The antibody in this study covered a patch of a cysteine-rich CPCC protein from Bacillales, made up of two short helical stretches and the loop that follows the first. That surface mixed acidic side chains, exposed hydrophobic ones and backbone groups available for hydrogen bonding. All structures and binding outcomes described here were computed, not measured.

Target sequence: MQNLCLVCGYGQLYEPPVDERGISSDEICPCCGFHYGLDDDDIRDGMNVYEKWREDWISGGCLWFSEGRKPPEDWNPVRQLQGASGSLSENKK

Starting antibody Fv: VH: EVQLQESGTELVKPGASVKISCKASGYTFTNYYMHWVKQRPEQGLEWIGYIRPRNGDTKYNEKFKVKATLTADQSSSTAYMQLNSLTSEDSAVYFCKRNHFRGDDKDYWGQGTTLTVSS VL: DIELTQSPSSLSASLGGKVTITCKASQDIIKSLGWYQHKPGKGPRLLIHYASRLAPGIPSRFRGSGSGRDYSFSISNLEGGDIATYYCLQNINGATFGGGTKLEIK

Backbone model:
């Protein structure tokens, strides 16, 4: 079982990003920097906050966010996104 | 206003080393990766590597792994690039660059440092 | 390592005209691609990021498109100030520049 980031597809979150009641975890993804419970509060019509953050993260170069948690060995952000693509497209906020 | 101020033009002899500085101002230095780029008229632009100033993490273009060493000093908000064993192929303009990042659609470049390696 | 093949290496065009430059990546780069303008004596200037987004202050006569491995850049209504060398850049956890395209205006 993976706790999968809904933005970048990083699979080793400490908590599920959103629980079965729709409550965000308050975790910051170490990969893309999305802060569940904070960055998902800015709701506008037609906006997918996960998709917007993903595009900005990609535009900035898919750079690893956390200073303390290191990327997995052999980390590849394109492969990570591609491996999670089905799950990411099904999770809208 | 974001500014990247590089050290001045260098004239050096083959075999020497040089250390180029890039002083950042107008933003939180430790929140952004710093990149270095080599420019030569006939070879265009080449990416050298990046450094993450807060923890010192680096990544290099394989071509430059032996040639260049990237460091940063958080207290002075200054990134450094040392170039070793200089040859005429190292004569170039060198830029530091703060990349555009999430929610910030603009990147910033230093003014460039001209390095001339001559016998 | 990701390679970028930029074409053509040089262009000559008329004022008011249009030019198109292409950039092909050796693998899928998921639109992590920018376009830069570089004039001698100045630092490069970001024009386009995320394949198609204009950087701040860049006029809409500059356009980018593409996905996967295949990317395109165009300048419409060419002005004398557009004389420069143009580069594509992929920036996935690092960077690779294309070989550049020198633009002259006659």
């Amino acid at each position: 079982m993976q706790n999968l980031c809904l933005v970048c597809g990083y699979g080793q979150l400490y908590e599920p990003p959103v629980d079965e009641r729709g409550i965000s975890s308050d975790e910051i993804c170490p990969c893309c920097g999305f802060h569940y419970g904070l960055d998902d509060d800015d709701i506008r019509d037609g906006m997918n906050v996960y998709e917007k953050w993903r595009e900005d993260w990609i535009s900035g170069g898919c750079l690893w966010f956390s200073e303390g948690r290191k990327p997995p060995e052999d980390w590849n952000p394109v492969r990570q996104l591609q491996g999670a693509s089905g799950s990411l497209s099904e999770n809208k906020k | 206003e974001v500014q990247l101020q590089e050290s001045g033009t260098e004239l050096v002899k083959p075999g020497a080393s040089v250390k180029i500085s890039c002083k950042a101002s107008g933003y939180t230095f430790t929140n952004y990766y710093m990149h270095w780029v080599k420019q030569r008229p006939e070879q265009g632009l080449e990416w050298i590597g990046y450094i993450r100033p807060r923890n010192g993490d680096t990544k290099y273009n394989e071509k430059f792994k032996v040639k260049a060493t990237l460091t940063a000093d958080q207290s002075s908000s200054t990134a450094y690039m040392q170039l070793n064993s200089l040859t005429s192929e190292d004569s170039a303009v060198y830029f530091c660059k703060r990349n555009h990042f999430r929610g910030d659609d603009k990147d910033y470049w230093g003014q460039g440092t001209t390095l001339t390696v001559s016998s | 390592d990701i390679e970028l093949t930029q074409s053509p290496s040089s262009l000559s065009a008329s004022l008011g005209g249009k030019v198109t430059i292409t950039c092909k990546a050796s693998q899928d780069i998921i639109k992590s691609l920018g376009w830069y303008q570089h004039k001698p004596g100045k630092g490069p200037r970001l024009l386009i990021h995320y394949a198609s987004r204009l950087a701040p202050g860049i006029p809409s006569r500059f356009r980018g498109s593409g996905s996967g491995r295949d990317y395109s850049f165009s300048i419409s209504n060419l002005e004398g100030g557009d004389i420069a060398t143009y580069y594509c850049l992929q920036n996935i956890n690092g960077a690779t520049f294309g070989g550049g395209t020198k633009l002259e205006i006659k």

Residues marked HC or LC belong to the antibody's heavy or light chain, and unmarked ones to the target. Numbering is sequential along each chain. Every variant was built from the best design so far, called the parent, and compared with it.

## HC R54S

HC Arg54, in CDR-H2, lay against Glu67 and formed a salt bridge with it. Relative to the parent, predicted binding improved with R54S.

The serine still touched Glu67, without the charge pairing. An exposed salt bridge may barely repay the cost of immobilizing a long side chain, which could explain why a small one served better. This variant became the parent.

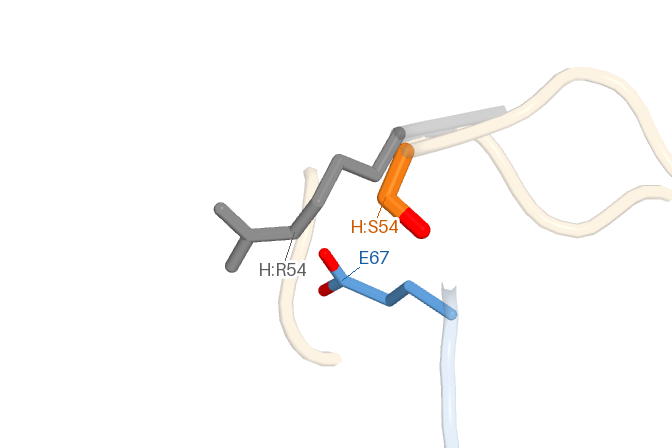
HC R54S beside Glu67, with the old side chain in gray, the new one in orange and target residues in blue. Throughout, dashed lines are the polar contacts of just the one model drawn; the text counts only contacts that most of the models share.

## HC Y33R + F101L

HC Tyr33, in CDR-H1, rested on Leu63 and hydrogen-bonded to the Trp64 backbone, while HC Phe101, in CDR-H3, only grazed Gly60. With this pair, modelled binding suffered badly.

The arginine kept both of the tyrosine's contacts, and the leucine brushed Asp56 and Gly60. HC Ser54 lost Glu67, and LC Tyr50 lost Ser59. Removing two aromatic rings may have loosened the fit, but neither swap could be blamed individually.

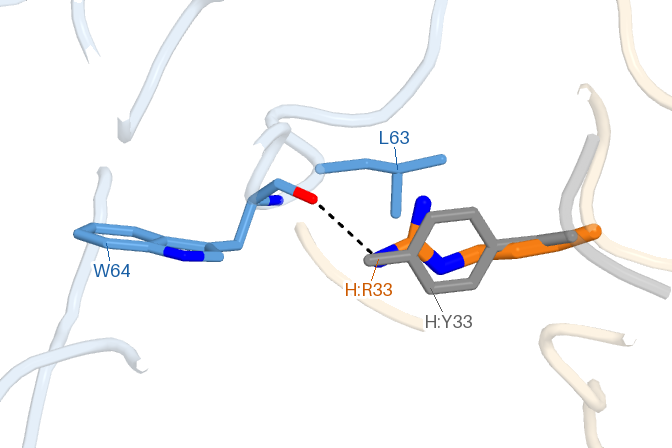
HC Y33R with Leu63 and Trp64.

## HC D57W + LC I30V

HC Asp57, in CDR-H2, formed a salt bridge with Lys70, and LC Ile30, in CDR-L1, sat against Ile58 and Val78. Here the swaps lowered predicted binding.

The tryptophan spread over Trp64, Lys70 and Pro71, while the shorter valine hardly reached Ile58, Val78 or Leu81. LC Asn93 also lost its backbone hydrogen bond to Gly61. The added bulk apparently could not make up for what the pair gave away.

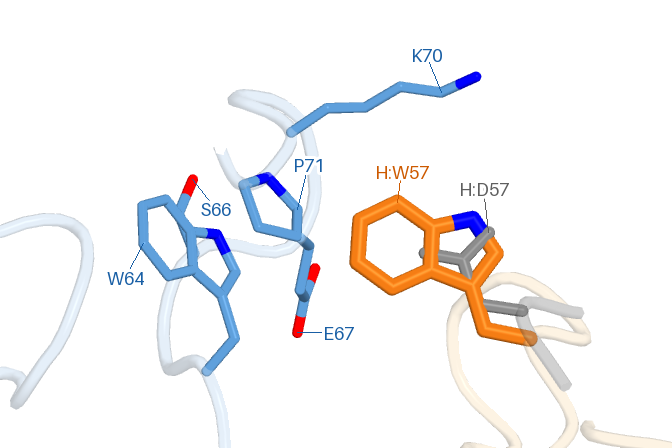
HC D57W among Trp64, Ser66, Glu67, Lys70 and Pro71.

## LC N91D + N93F

Both asparagines were in CDR-L3, where LC Asn91 hydrogen-bonded to the Ser59 backbone and LC Asn93 paired backbone to backbone with Gly61. In the models, these swaps appeared to compromise binding.

Both bonds disappeared, although the phenylalanine reached Asn76 and Pro77 and some packing was gained elsewhere. Aspartate cannot donate a side-chain hydrogen bond as asparagine does, which may have been part of the cost.

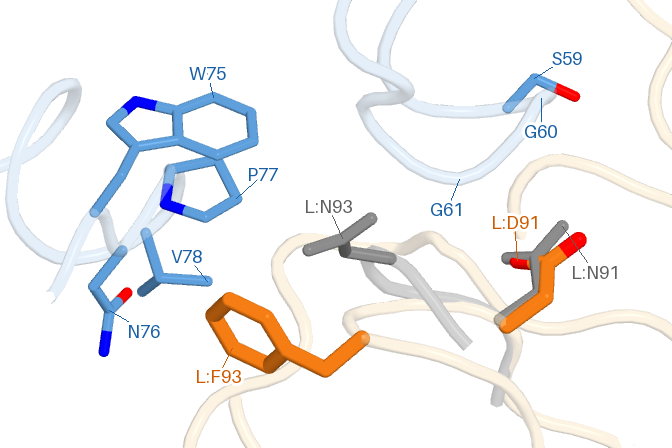
LC N91D + N93F near Ser59, Gly60, Gly61, Asn76 and Pro77.

## LC D28N + S32R

In CDR-L1, LC Asp28 hydrogen-bonded to Gln82, and LC Ser32 to the Ile58 backbone. With both replaced, the modelled complex seemed far more loosely bound.

No reliable pose emerged, so there were no new contacts to read. Trading an acid for its amide is a modest change, whereas arginine needs much more room than serine, making crowding a plausible but unproven cause.

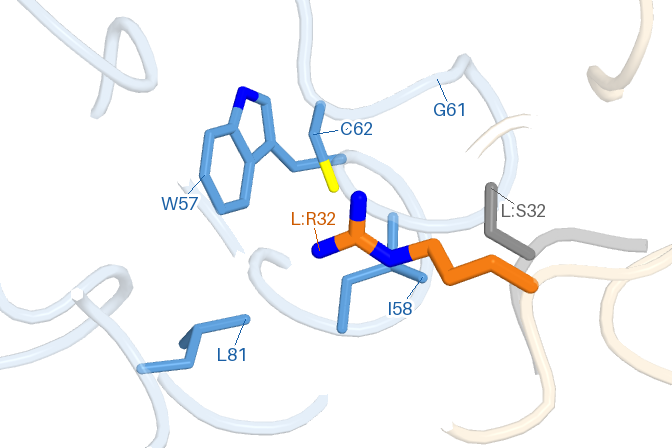
LC S32R laid onto the parent's pose, near Trp57, Ile58, Gly61, Cys62 and Leu81.

## LC N93S

This swap changed only LC Asn93, the backbone partner of Gly61. Under N93S, the interface was predicted to weaken.

The serine made no lasting contact with the target, though LC Ser32 gained packing on Ile58. Since serine offers the same backbone groups, the asparagine side chain probably helped hold the loop in position for that bond.

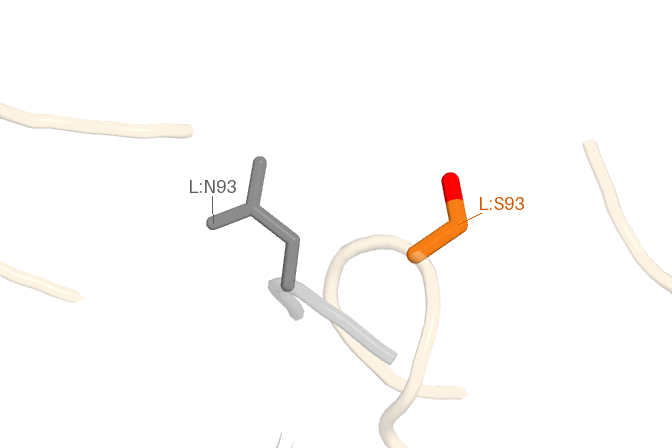
LC N93S, with the parent laid onto the new pose and no target residue close enough to draw.

## LC I30F

LC Ile30 covered the hydrophobic side chains of Ile58 and Val78. Compared with the parent, predicted binding stayed about the same with I30F.

The ring settled on Leu81 and Gln82 instead. LC Asn93 gained Pro77 but lost its bond to Gly61, and LC Asp28 lost its bond to Gln82. Gains and losses seemed to cancel, and the parent was retained.

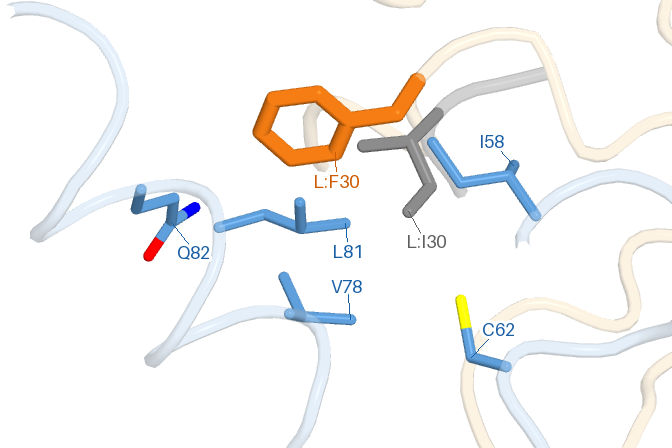
LC I30F among Ile58, Val78, Leu81 and Gln82.

## HC R52L

HC Arg52, in CDR-H2, hydrogen-bonded to the backbones of Trp64, Phe65 and Ser66 and leaned on Glu67. As for R52L, computed binding suffered severely.

Leucine found no stable contact, and HC Tyr33, HC Tyr50 and HC Ser54 lost interactions with the same target loop. Arginine can donate hydrogen bonds to several carbonyls at once, so it probably anchored the loop for its neighbors too.

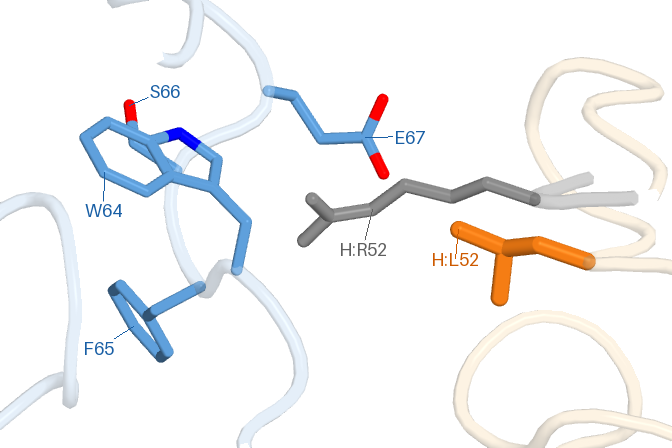
HC R52L facing Trp64, Phe65, Ser66 and Glu67.

## HC G103I + LC N93R

HC Gly103, in CDR-H3, had no consistent target contact, while LC Asn93 held its backbone bond to Gly61. Here the two swaps reduced predicted binding.

The isoleucine met Asp56 and Ser59, but HC His100 lost a hydrogen bond to Ser59. The arginine lay against Asn76 and Pro77, as phenylalanine had. All three replacements for LC Asn93 gave up the Gly61 bond, a likely shared cost, though the isoleucine may also have contributed.

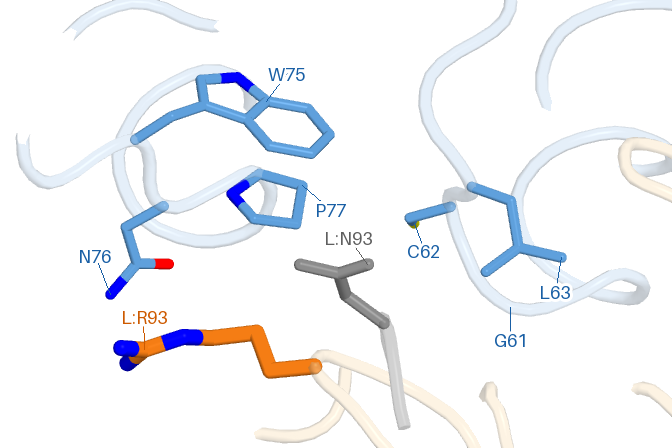
LC N93R near Gly61, Trp75, Asn76 and Pro77.

## HC R52S + R102L

HC Arg52 bonded to the backbone from Trp64 to Ser66, and HC Arg102, in CDR-H3, touched Trp53 and formed a salt bridge with Asp56. In the models, replacing both appeared to compromise binding heavily.

The serine had no steady partner, and the leucine kept only Trp53. Bonds from other residues to Trp64, Lys70 and Gly61 also went. Losing HC Arg52 could account for a drop this large, leaving the cost of R102L unknown.

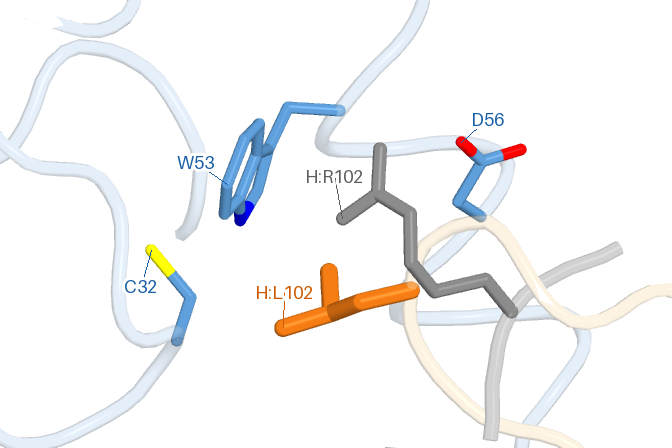
HC R102L beside Cys32, Trp53 and Asp56.

## LC H49V

LC His49, a framework residue just before CDR-L2, hydrogen-bonded to Ser59. With H49V, the modelled complex seemed about as tightly bound.

Valine only skimmed Ser59. HC His100 also lost a bond to that serine, and LC Arg53 lost its salt bridge to Glu55. These contacts were apparently dispensable, but the swap brought no clear gain and was not kept.

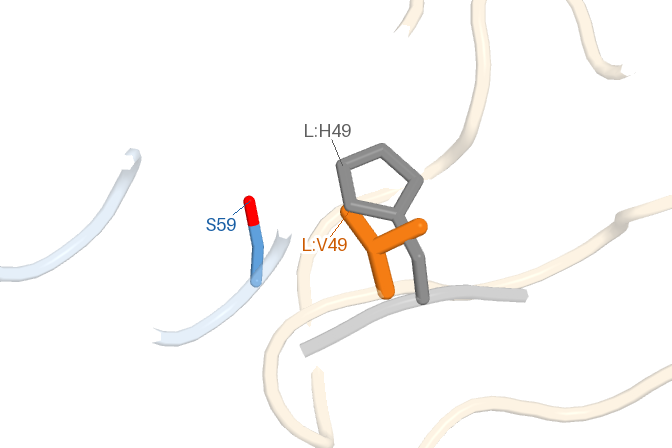
LC H49V next to Ser59.

## HC R52L + LC I30F

This variant combined two earlier swaps, replacing HC Arg52 at the Trp64 to Ser66 backbone and LC Ile30 at Ile58 and Val78. Under the pair, the interface was predicted to become much weaker.

The leucine scarcely touched Leu63 and Trp64, and the phenylalanine again moved to Leu81 and Gln82. Given how each had fared alone, the missing arginine was the likely cause.

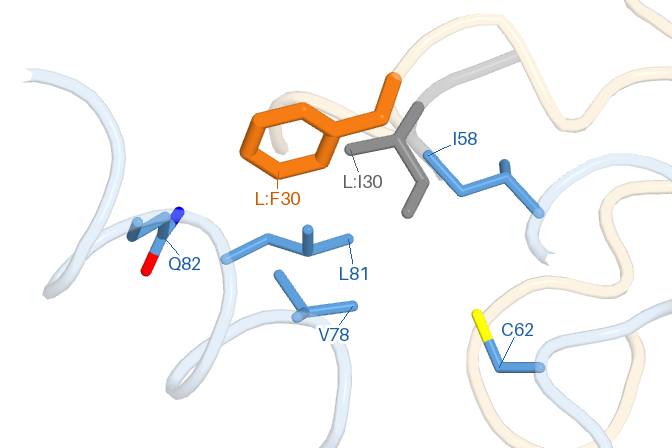
LC I30F with Ile58, Val78, Leu81 and Gln82.

## LC D28N

The swap at LC Asp28, the hydrogen-bond partner of Gln82, was now tried alone. Against the parent, predicted binding was essentially unchanged.

The asparagine made only glancing contact with Val78 and Gln82, so that bond seemed to matter little. The parent stayed, and the result pointed to S32R as the main problem in LC D28N + S32R.

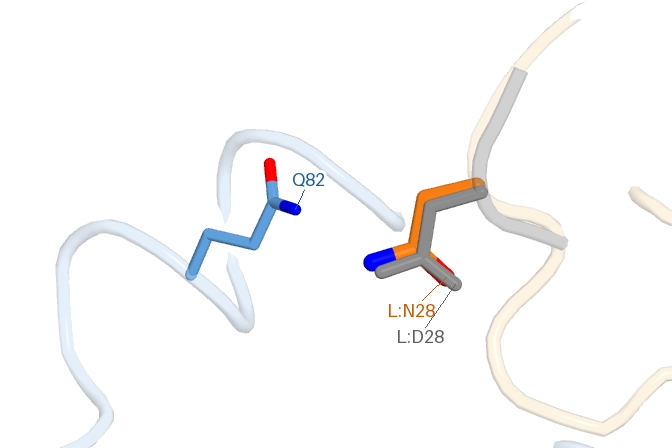
LC D28N near Gln82.

## HC H100R + LC D28E

HC His100, in CDR-H3, rested on Ser59 and hydrogen-bonded to its backbone and side chain, while LC Asp28 bonded to Gln82. For this combination, computed binding improved.

The arginine kept both bonds to Ser59, and the glutamate left Gln82 to lie against Val78. HC Asn99 gained contact with Leu63, and HC Phe101 with Phe65, suggesting that CDR-H3 sat more snugly. The credit could not be divided, and both swaps passed into the new parent.

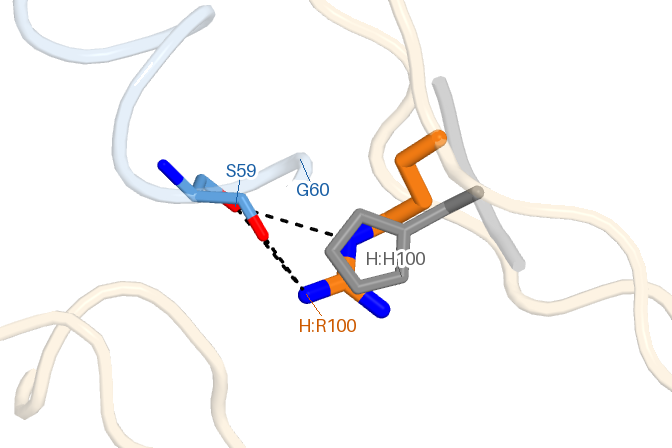
HC H100R with Ser59 and Gly60.

## LC K31V

LC Lys31, in CDR-L1, made only faint contact with Ile58. Here the swap sharply lowered predicted binding.

The valine's contact was just as faint. Farther away, HC Arg100 lost its bond to the Ser59 backbone and the new CDR-H3 packing vanished, while hydrogen bonds to Glu67 and Gly60 appeared. Local contacts did not explain the drop, though the lysine may have supported the loop's shape or complemented the nearby acidic surface.

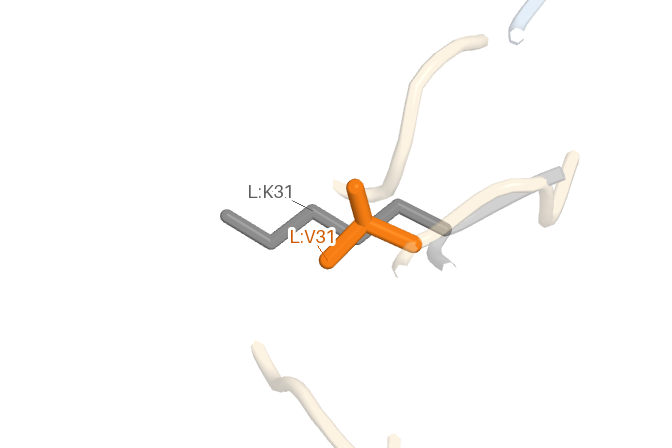
LC K31V, with no target residue close enough to draw.

## HC R100A + LC S32R

HC Arg100 hydrogen-bonded to the side chain and backbone of Ser59, and LC Ser32 to the adjacent Ile58 backbone. In the models, this pair appeared to compromise binding severely.

As with the earlier S32R variant, no trustworthy pose was found. That repetition supported the idea that arginine did not fit there, and left the effect of R100A unresolved.

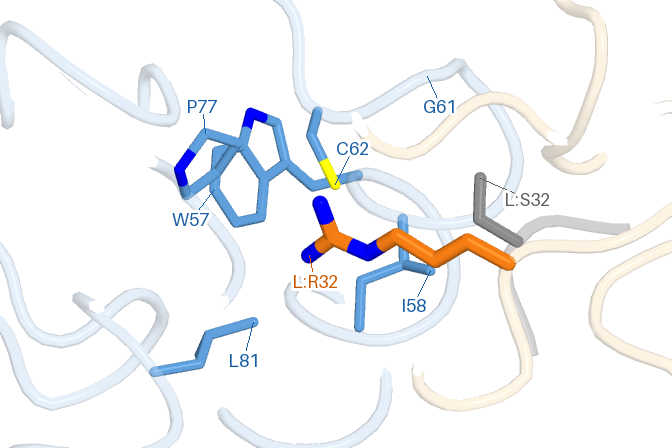
LC S32R laid onto the parent's pose, among Trp57, Ile58, Gly61, Cys62, Pro77 and Leu81.

## What this target wants

The best design carried HC R54S + H100R and LC D28E. It was predicted to bind better than the starting antibody, with a confidently modelled interface.

Final sequence: VH: EVQLQESGTELVKPGASVKISCKASGYTFTNYYMHWVKQRPEQGLEWIGYIRPSNGDTKYNEKFKVKATLTADQSSSTAYMQLNSLTSEDSAVYFCKRNRFRGDDKDYWGQGTTLTVSS VL: DIELTQSPSSLSASLGGKVTITCKASQEIIKSLGWYQHKPGKGPRLLIHYASRLAPGIPSRFRGSGSGRDYSFSISNLEGGDIATYYCLQNINGATFGGGTKLEIK

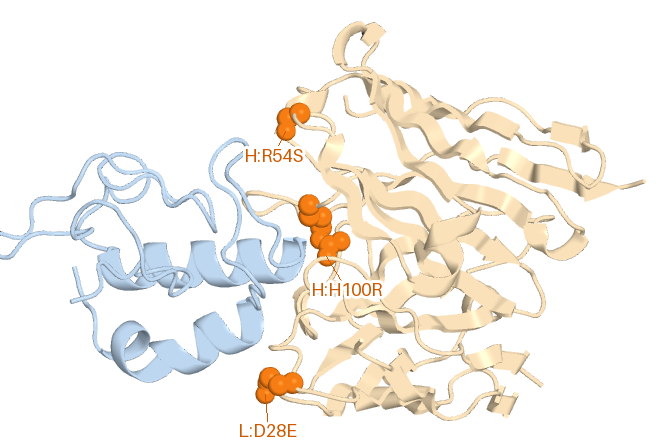
The final complex, with the target in pale blue, the antibody in pale orange and the changed side chains as orange spheres.

The predictions favored an antibody that hydrogen-bonds to the target's exposed backbone. The clearest requirement was arginine at HC 52, facing Trp64 to Ser66. They also favored asparagine at LC 93 for the Gly61 bond and a small residue such as serine at LC 32. Ser59 was held by arginine at HC 100 and asparagine at LC 91, though neither was tested alone.

Around these bonds, the best model placed tyrosines at HC 33 and HC 50 on Leu63, and isoleucines at LC 30 and LC 92 on Val78. Salt bridges ran from HC Arg102 to Asp39, LC Arg53 to Glu55 and Asp56, and HC Asp57 to Lys70. Not every charge pair helped, since serine was favored over arginine at HC 54, and LC 28, LC 30 and LC 49 tolerated some change.

The predictions argued against replacing HC Arg52, putting arginine at LC 32, or giving up backbone bonds for extra packing. They also favored keeping LC Lys31, even though it hardly touched the target.